# Nanobody variants against a bacterial ACT domain-containing protein

The target is an ACT domain-containing protein from bacteria. Its modelled binding site is a set of β-strands and adjoining loops, where hydrophobic side chains lie among polar and charged ones.

Target sequence: MIAHHLSIFAENKPGRLDHITEMLSEARINIRAIKISDLGEFGVIKTLVDDPDRAYQTLKEAHVSVSKKAIVAVIVDDTPGGLHTALKILTQQDINVEDSYGFVMNNQGILVIEVENVASVNELLKSSGLRLLSKEEIYAL

Starting nanobody (VHH, 115 residues): QLQLVESGGGLVQAGGSMRLSCAASRNIGMNAMGWHRQAPGKQRELVAKIFQWKPNYADSVKGRFTISRDNTKNTVYLQMNSLKVEDTAVYYCAAWTISSARKYWGQGTQVTVSS

This is the structural model for those sequences.
Amino acid sequence: MIAHHLSIFAENKPGRLDHITEMLSEARINIRAIKISDLGEFGVIKTLVDDPDRAYQTLKEAHVSVSKKAIVAVIVDDTPGGLHTALKILTQQDINVEDSYGFVMNNQGILVIEVENVASVNELLKSSGLRLLSKEEIYAL
Amino acid sequence: QLQLVESGGGLVQAGGSMRLSCAASRNIGMNAMGWHRQAPGKQRELVAKIFQWKPNYADSVKGRFTISRDNTKNTVYLQMNSLKVEDTAVYYCAAWTISSARKYWGQGTQVTVSS
């Protein structure tokens, strides 16, 4: 049971983000977190949503360049040093992280990491003492 | 890391043609690729980009330059026809990756158009 977020690729044009969020709103999809990377002529939007399969289909049918990407979500203490501790473990385990972002929800720090092999990464992180969110917990945030 | 290697630059007379190539170190799939150029004393500018199979060109090169890609060779090409002295620049290959959300640059290749 693999959790996903969306990766959206688009030319940087005025109103592009507004149009994408409007489509998700009309489909009644909740956005839990969003990260925007500006690459000049193009941008990449990473977004955690409550229903990634339906969001993917909505955007795909609108001819938006979108992918589902496998993720792991780590609970990070929302205290000084909490994020550093989690990042140090990721570095020590030499985990190949394609992308990451963090946010606070329900008084918990949450670090989302995009990985190639979710099963092996889950095992490594759990054995290192990190707490992970399940697929259901991630989508219900 | 993704590496981009340009080739095909050199000296050409005005009115001539030249083809640049840019080989990527790994499969670039749905990524966008393109070419920028930098003339002496000027800022680097977009020349052409291709996303999926749709090209886009700067106004100054429309009708003269053609961008294309060969995904089996992980290579993007820039065919430059009717070259002008104003096209003299260092040409840089660029790739925009979706997964890592990064823009990568090649080392550049010099194109010199003599009158």

All structures and binding changes are computational predictions, not laboratory measurements. Residues are numbered sequentially along each chain, not by an antibody scheme. Each variant mutates the nanobody and is compared with the parent sequence, the best design up to that point.

## W96->L

Following W96->L, the target is predicted to be bound far worse than by the parent sequence. In CDR3, W96 lies against target F9, L39, E41 and F42, and hydrogen-bonds to E41 and the L39 backbone. Leucine has neither the broad ring nor its hydrogen-bond donor, which may explain why the variant cannot be placed reliably on the target. W96 is retained.

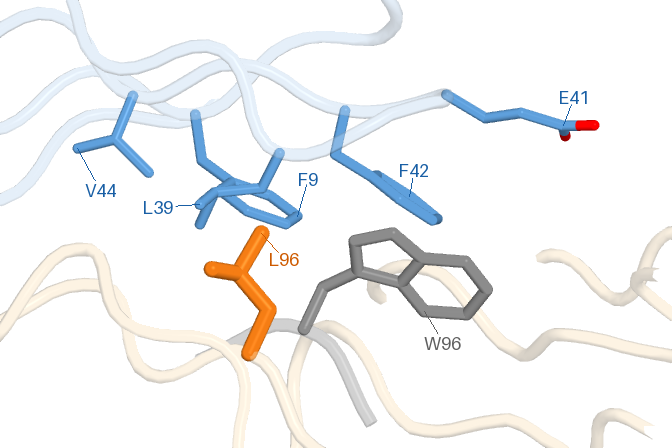
W96->L, with the old side chain in gray, the new one in orange, and target F9, L39, E41, F42 and V44 in blue. Each close-up shows one of several predicted models, with close polar atoms joined by dashes; the text goes by what most predictions agree on, which may be fewer bonds.

## N31->P

N31->P seems to help predicted binding greatly. The CDR1 asparagine makes no consistent contact, whereas proline rests against target F9. Binder Q52 also gains a hydrogen bond to the target H63 backbone and binder I98 reaches target V66, although binder W96 loses its hydrogen bond to target E41. Proline's nonpolar ring suits an aromatic neighbour and may also stiffen the loop. This variant becomes the parent sequence.

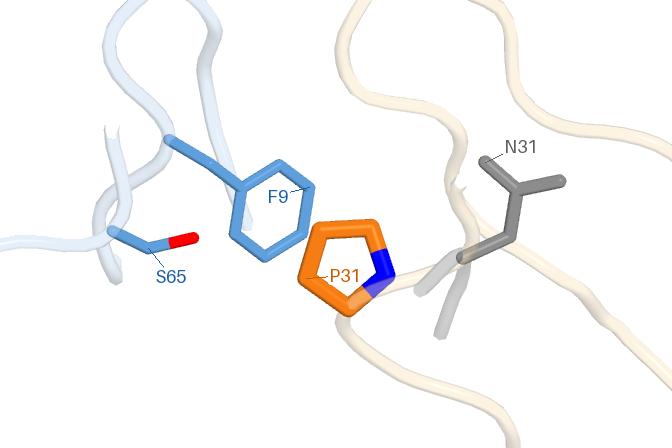
N31->P near target F9 and S65.

## W96->R

Introduced into the parent sequence, W96->R produces a large loss in computed binding. Tryptophan covers target F9, L39, E41 and F42 and bonds to the L39 backbone, while arginine yields no dependable bound structure. Arginine could in principle pair with E41, but it probably replaces the indole poorly among the hydrophobic residues. The mutation is dropped.

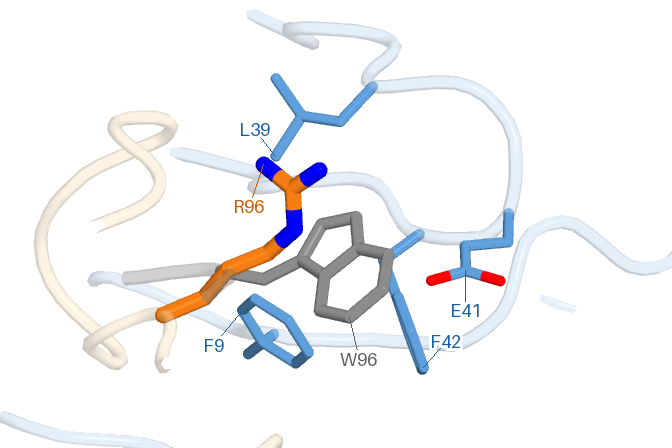
W96->R beside target F9, L39, E41 and F42.

## A101->L

For A101->L, the predicted effect on binding is strongly unfavorable. The methyl group of A101 in CDR3 touches target V44, and with leucine the arrangement of the complex becomes uncertain. Both residues are hydrophobic, so a lack of room is the likely cause. Alanine stays.

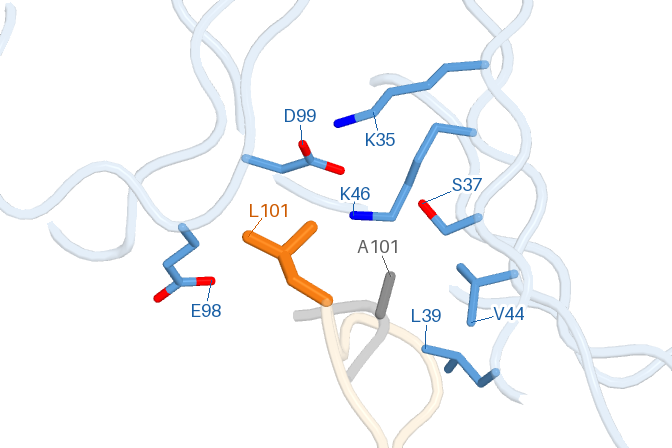
A101->L among target residues including L39, V44, K46 and D99.

## F51->R

For modelled binding, F51->R is very harmful. In CDR2, F51 contacts target F9, E11, F42 and S65. Arginine still touches F9 and adds hydrogen bonds to its backbone and to S65, but gives up E11 and F42. The salt bridge from binder K49 to target E11 disappears, as does the bond from binder Q52 to target H63. The new polar contacts apparently do not repay these losses, and F51 is kept.

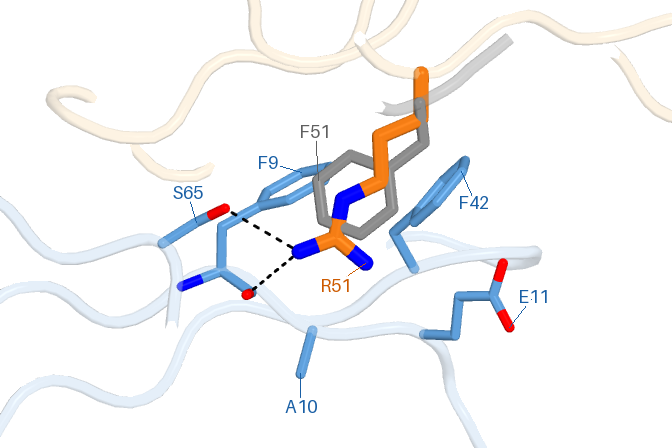
F51->R with target F9, A10, E11, F42 and S65.

## P31->F

Compared with the parent sequence, the P31->F variant is expected to bind far worse. Proline sits against target F9, but phenylalanine leaves no trustworthy model of the complex. The larger ring may not fit beside F9, or CDR1 may depend on proline's backbone constraint. P31 remains.

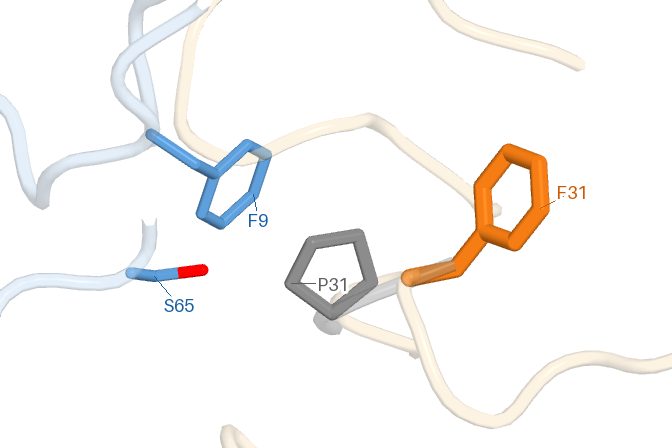
P31->F, laid onto the parent's pose, near target F9 and S65.

## I98->T and K103->A

With I98->T and K103->A, the target is predicted to be bound less well. In CDR3, I98 contacts target S7, F9, V66 and S67. Threonine touches F9 and S65 and hydrogen-bonds to S67 and, through its backbone, to S7, but loses V66. Binder K103 lies along target L39 and forms a salt bridge with target E41, and alanine does neither. E41 now pairs with binder K49 but loses its hydrogen bond to H36 of the binder framework. Either mutation could be responsible, and neither is kept.

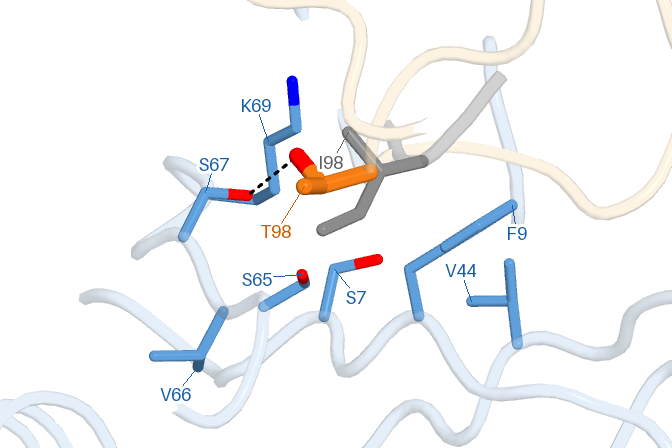
I98->T with target residues including S7, F9, S65, V66 and S67.

## A101->D and K103->P

Together, A101->D and K103->P seem to hurt predicted binding severely. Where alanine met target V44, aspartate puts a negative charge near target D99. Proline keeps the lysine's contact with target L39 but not its salt bridge to target E41, which pairs with binder K49 instead. Binder H36, F51 and S99 lose their links to target E41, S65 and K46, respectively. Charge repulsion and a distorted CDR3 are both plausible, but cannot be separated here. The pair is discarded.

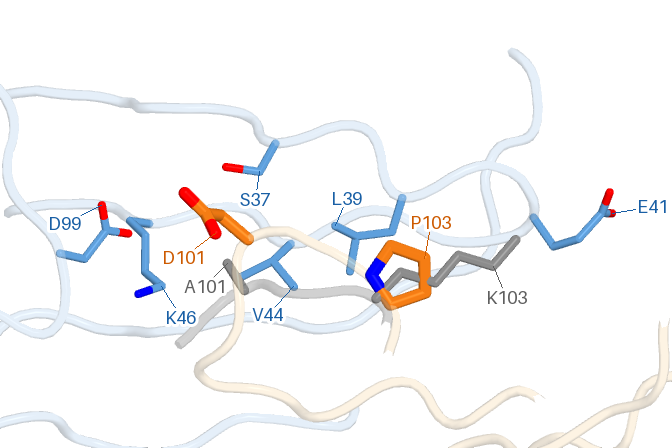
A101->D and K103->P near target residues including L39, E41, V44 and D99.

## Q52->Y

Placed in the parent sequence, Q52->Y produces a loss in modelled binding. The CDR2 glutamine hydrogen-bonds to the target H63 backbone, whereas tyrosine leans on target S65 and hydrogen-bonds to it. Binder S99 gains a bond to target E98, but binder F51 and I98 lose contact with target S65 and V66, respectively. The ring may displace its neighbours from this stretch of the target. Q52 is retained.

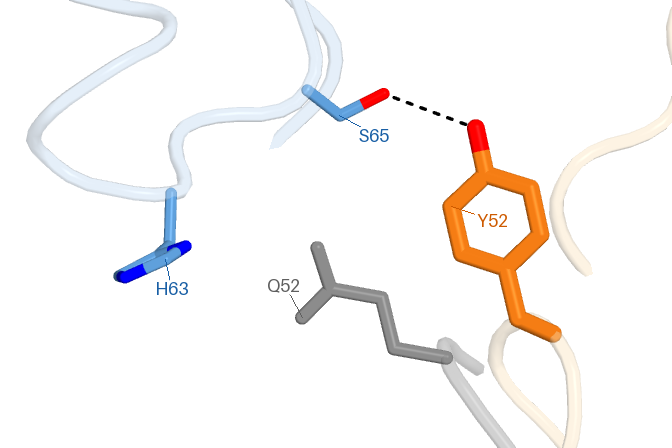
Q52->Y beside target H63 and S65.

## K103->Y

The computed verdict on K103->Y is strongly unfavorable. Lysine lays its aliphatic stem against target L39 and pairs its charge with target E41, while the tyrosine variant has no well-defined binding mode. Loss of the salt bridge probably contributes, and the ring's bulk may add to the cost. Lysine stays.

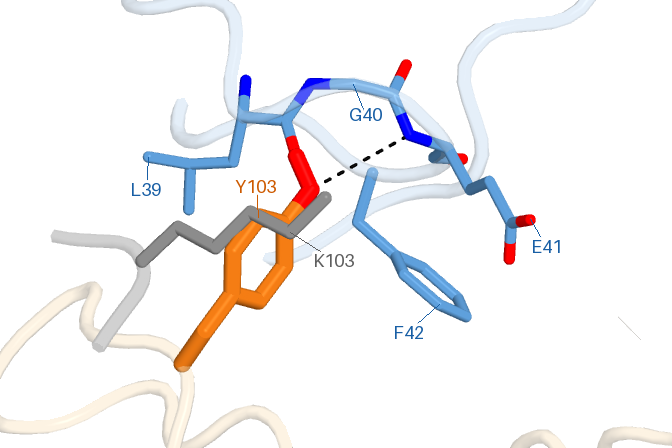
K103->Y with target L39, G40, E41 and F42.

## S99->G

For predicted binding, S99->G is very harmful. Serine and glycine at this CDR3 position both make a backbone hydrogen bond to target K46, so that contact does not explain the result. Elsewhere, binder A101 loses target V44, binder I98 replaces F51 against target S65, and binder K49 meets target E41. Glycine may loosen the loop, and the mutation is not kept.

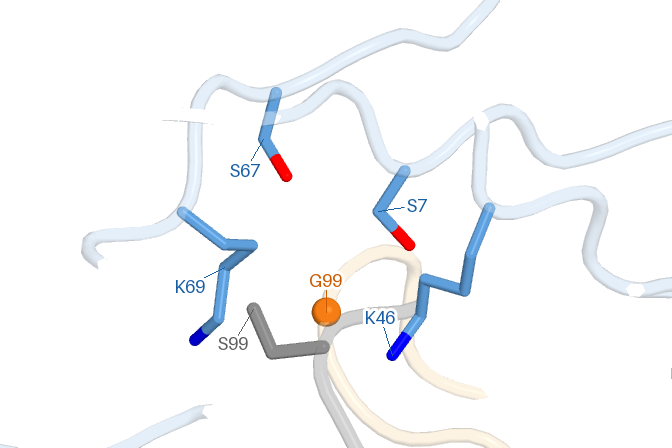
S99->G near target S7, K46, S67 and K69.

## F51->S and S100->G

The variant carrying F51->S and S100->G is predicted to bind about as well as the parent sequence. Serine at position 51 keeps target F42 but loses target F9, E11 and S65. In CDR3, S100 only grazes target K46, whereas glycine forms a hydrogen bond between its backbone and that of target E98.

Binder W53 now reaches target F9, and binder Q52 switches from target H63 to S65, while binder I98 and S99 lose target V66 and K46, respectively. The new contacts may offset the missing ring, though neither mutation is tested alone. The parent sequence is unchanged.

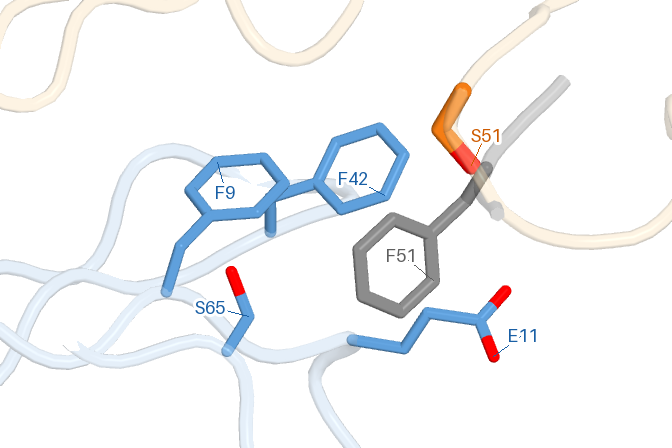
F51->S with target F9, E11, F42 and S65.

## F51->L

After F51->L, the target is expected to be bound worse than by the parent sequence. Leucine preserves the contacts with target F9 and F42 but not those with E11 and S65, and binder Q52 loses its bond to target H63. Hydrophobicity alone seems insufficient to reproduce the fit of the flat ring. F51 remains.

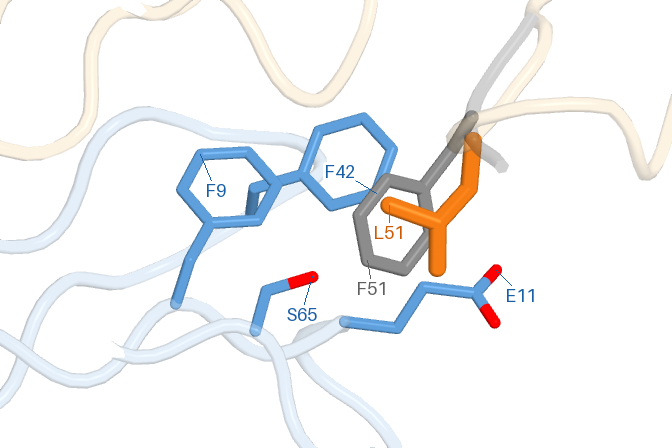
F51->L beside target F9, E11, F42 and S65.

## M30->I

M30->I seems to help modelled binding. Neither residue at this CDR1 position touches the target consistently, so the contacts offer no explanation. The β-branched isoleucine may steady the loop next to binder P31. This variant becomes the parent sequence.

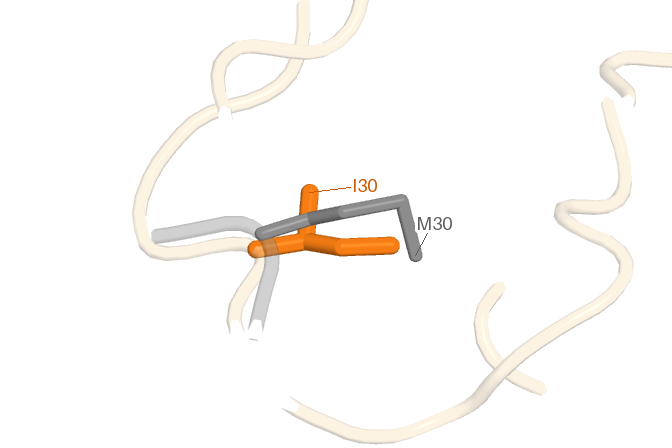
M30->I, with no target residue close enough to be drawn.

## G29->D and W53->G

Introduced together, G29->D and W53->G produce a gain in predicted binding. Position 29 in CDR1 and position 53 in CDR2 lack stable target contacts both before and after mutation. An indirect effect on loop shape is possible, but it cannot be assigned to either change. Both enter the parent sequence.

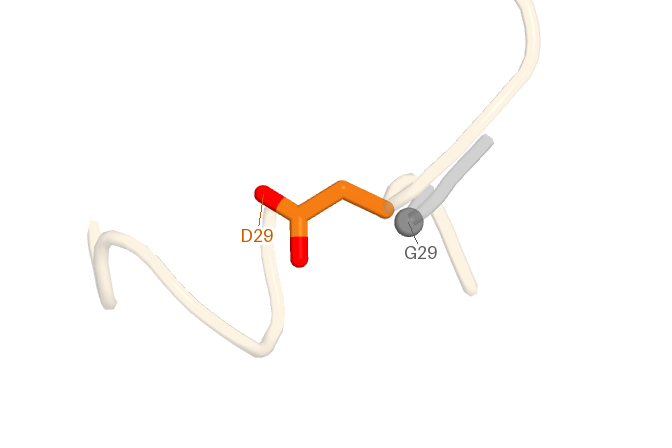
G29->D, with no target residue near enough to appear.

## W96->Y and K103->F

For W96->Y with K103->F, the predicted effect is strongly unfavorable. Tyrosine keeps the tryptophan's contacts with target F9, L39 and F42, but loses E41 and the hydrogen bond to the L39 backbone. Phenylalanine forfeits the lysine's salt bridge to target E41 and finds no lasting partner. Binder H36 also releases E41. A new salt bridge from binder K49 to E41 and a backbone bond from binder I98 to target S7 apparently do not compensate. Each mutation's share is unknown, and both are dropped.

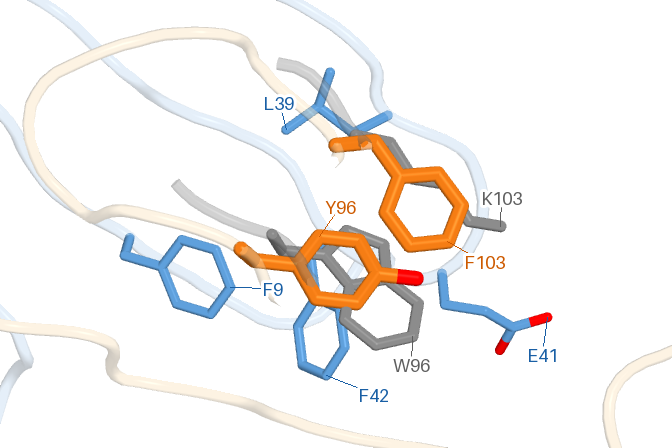
W96->Y and K103->F with target F9, L39, E41 and F42.

## A32->I

For computed binding, A32->I is very harmful. The CDR1 alanine nestles against target F9 and F42, whereas isoleucine gives no reliable placement on the target. The space beside these rings probably cannot hold a branched side chain. A32 is retained.

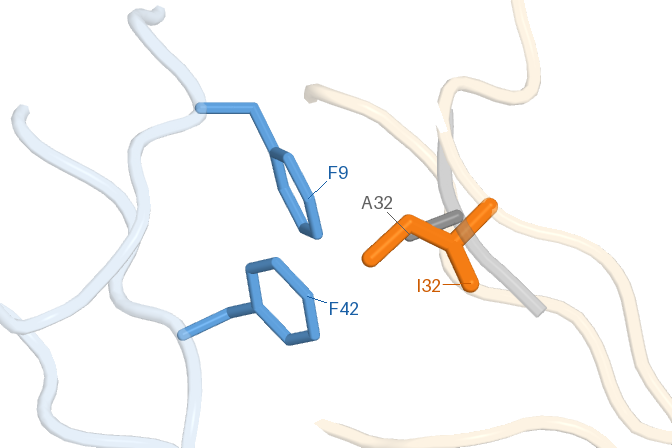
A32->I beside target F9 and F42.

## Final design and interface preferences

The highest-ranked design carries G29->D, M30->I, N31->P and W53->G. It is predicted to bind far better than the starting nanobody, and its interface is modelled with confidence.

Final sequence: QLQLVESGGGLVQAGGSMRLSCAASRNIDIPAMGWHRQAPGKQRELVAKIFQGKPNYADSVKGRFTISRDNTKNTVYLQMNSLKVEDTAVYYCAAWTISSARKYWGQGTQVTVSS

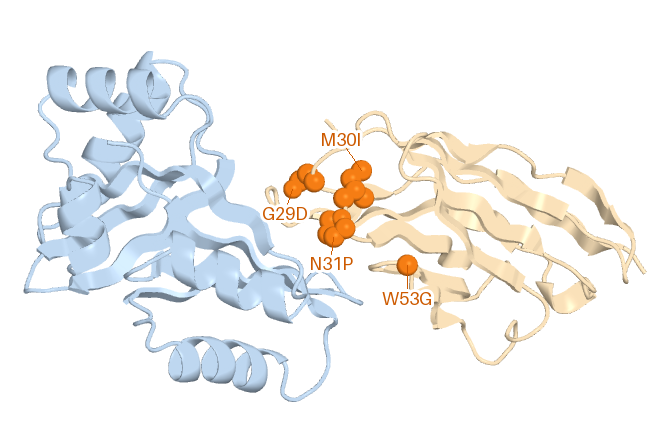
The final complex, with the target in pale blue, the nanobody in pale orange, and side chains that differ from the start as orange spheres.

The predictions favor close nonpolar coverage of target F9 and F42. Binder A32, F51 and W96 contact both rings, while P31 and I98 add to the cover of F9. Size appears to matter as much as hydrophobicity: the preferred binder residues are a broad tryptophan at 96, which also bonds to the target L39 backbone, a compact proline at 31, and small alanines at 32 and 101, the latter against target V44. Phenylalanine is favored over leucine or arginine at 51, although serine is tolerated alongside S100->G.

Around this core, the favored design pairs binder K49 with target E11, and binder K103 and H36 with target E41. Binder Q52 bonds to the target H63 backbone, and the backbone of binder S99 to target K46. Positions without direct contacts also count, as isoleucine at 30 shows.

On the binder, the predictions argue against bulky residues at 31, 32 and 101, replacement of W96, tyrosine at 52 or 103, and glycine at 99. Less certainly, they also disfavor a negative charge near target D99. Added hydrogen bonds do not appear to improve predicted binding when they come at the expense of existing packing.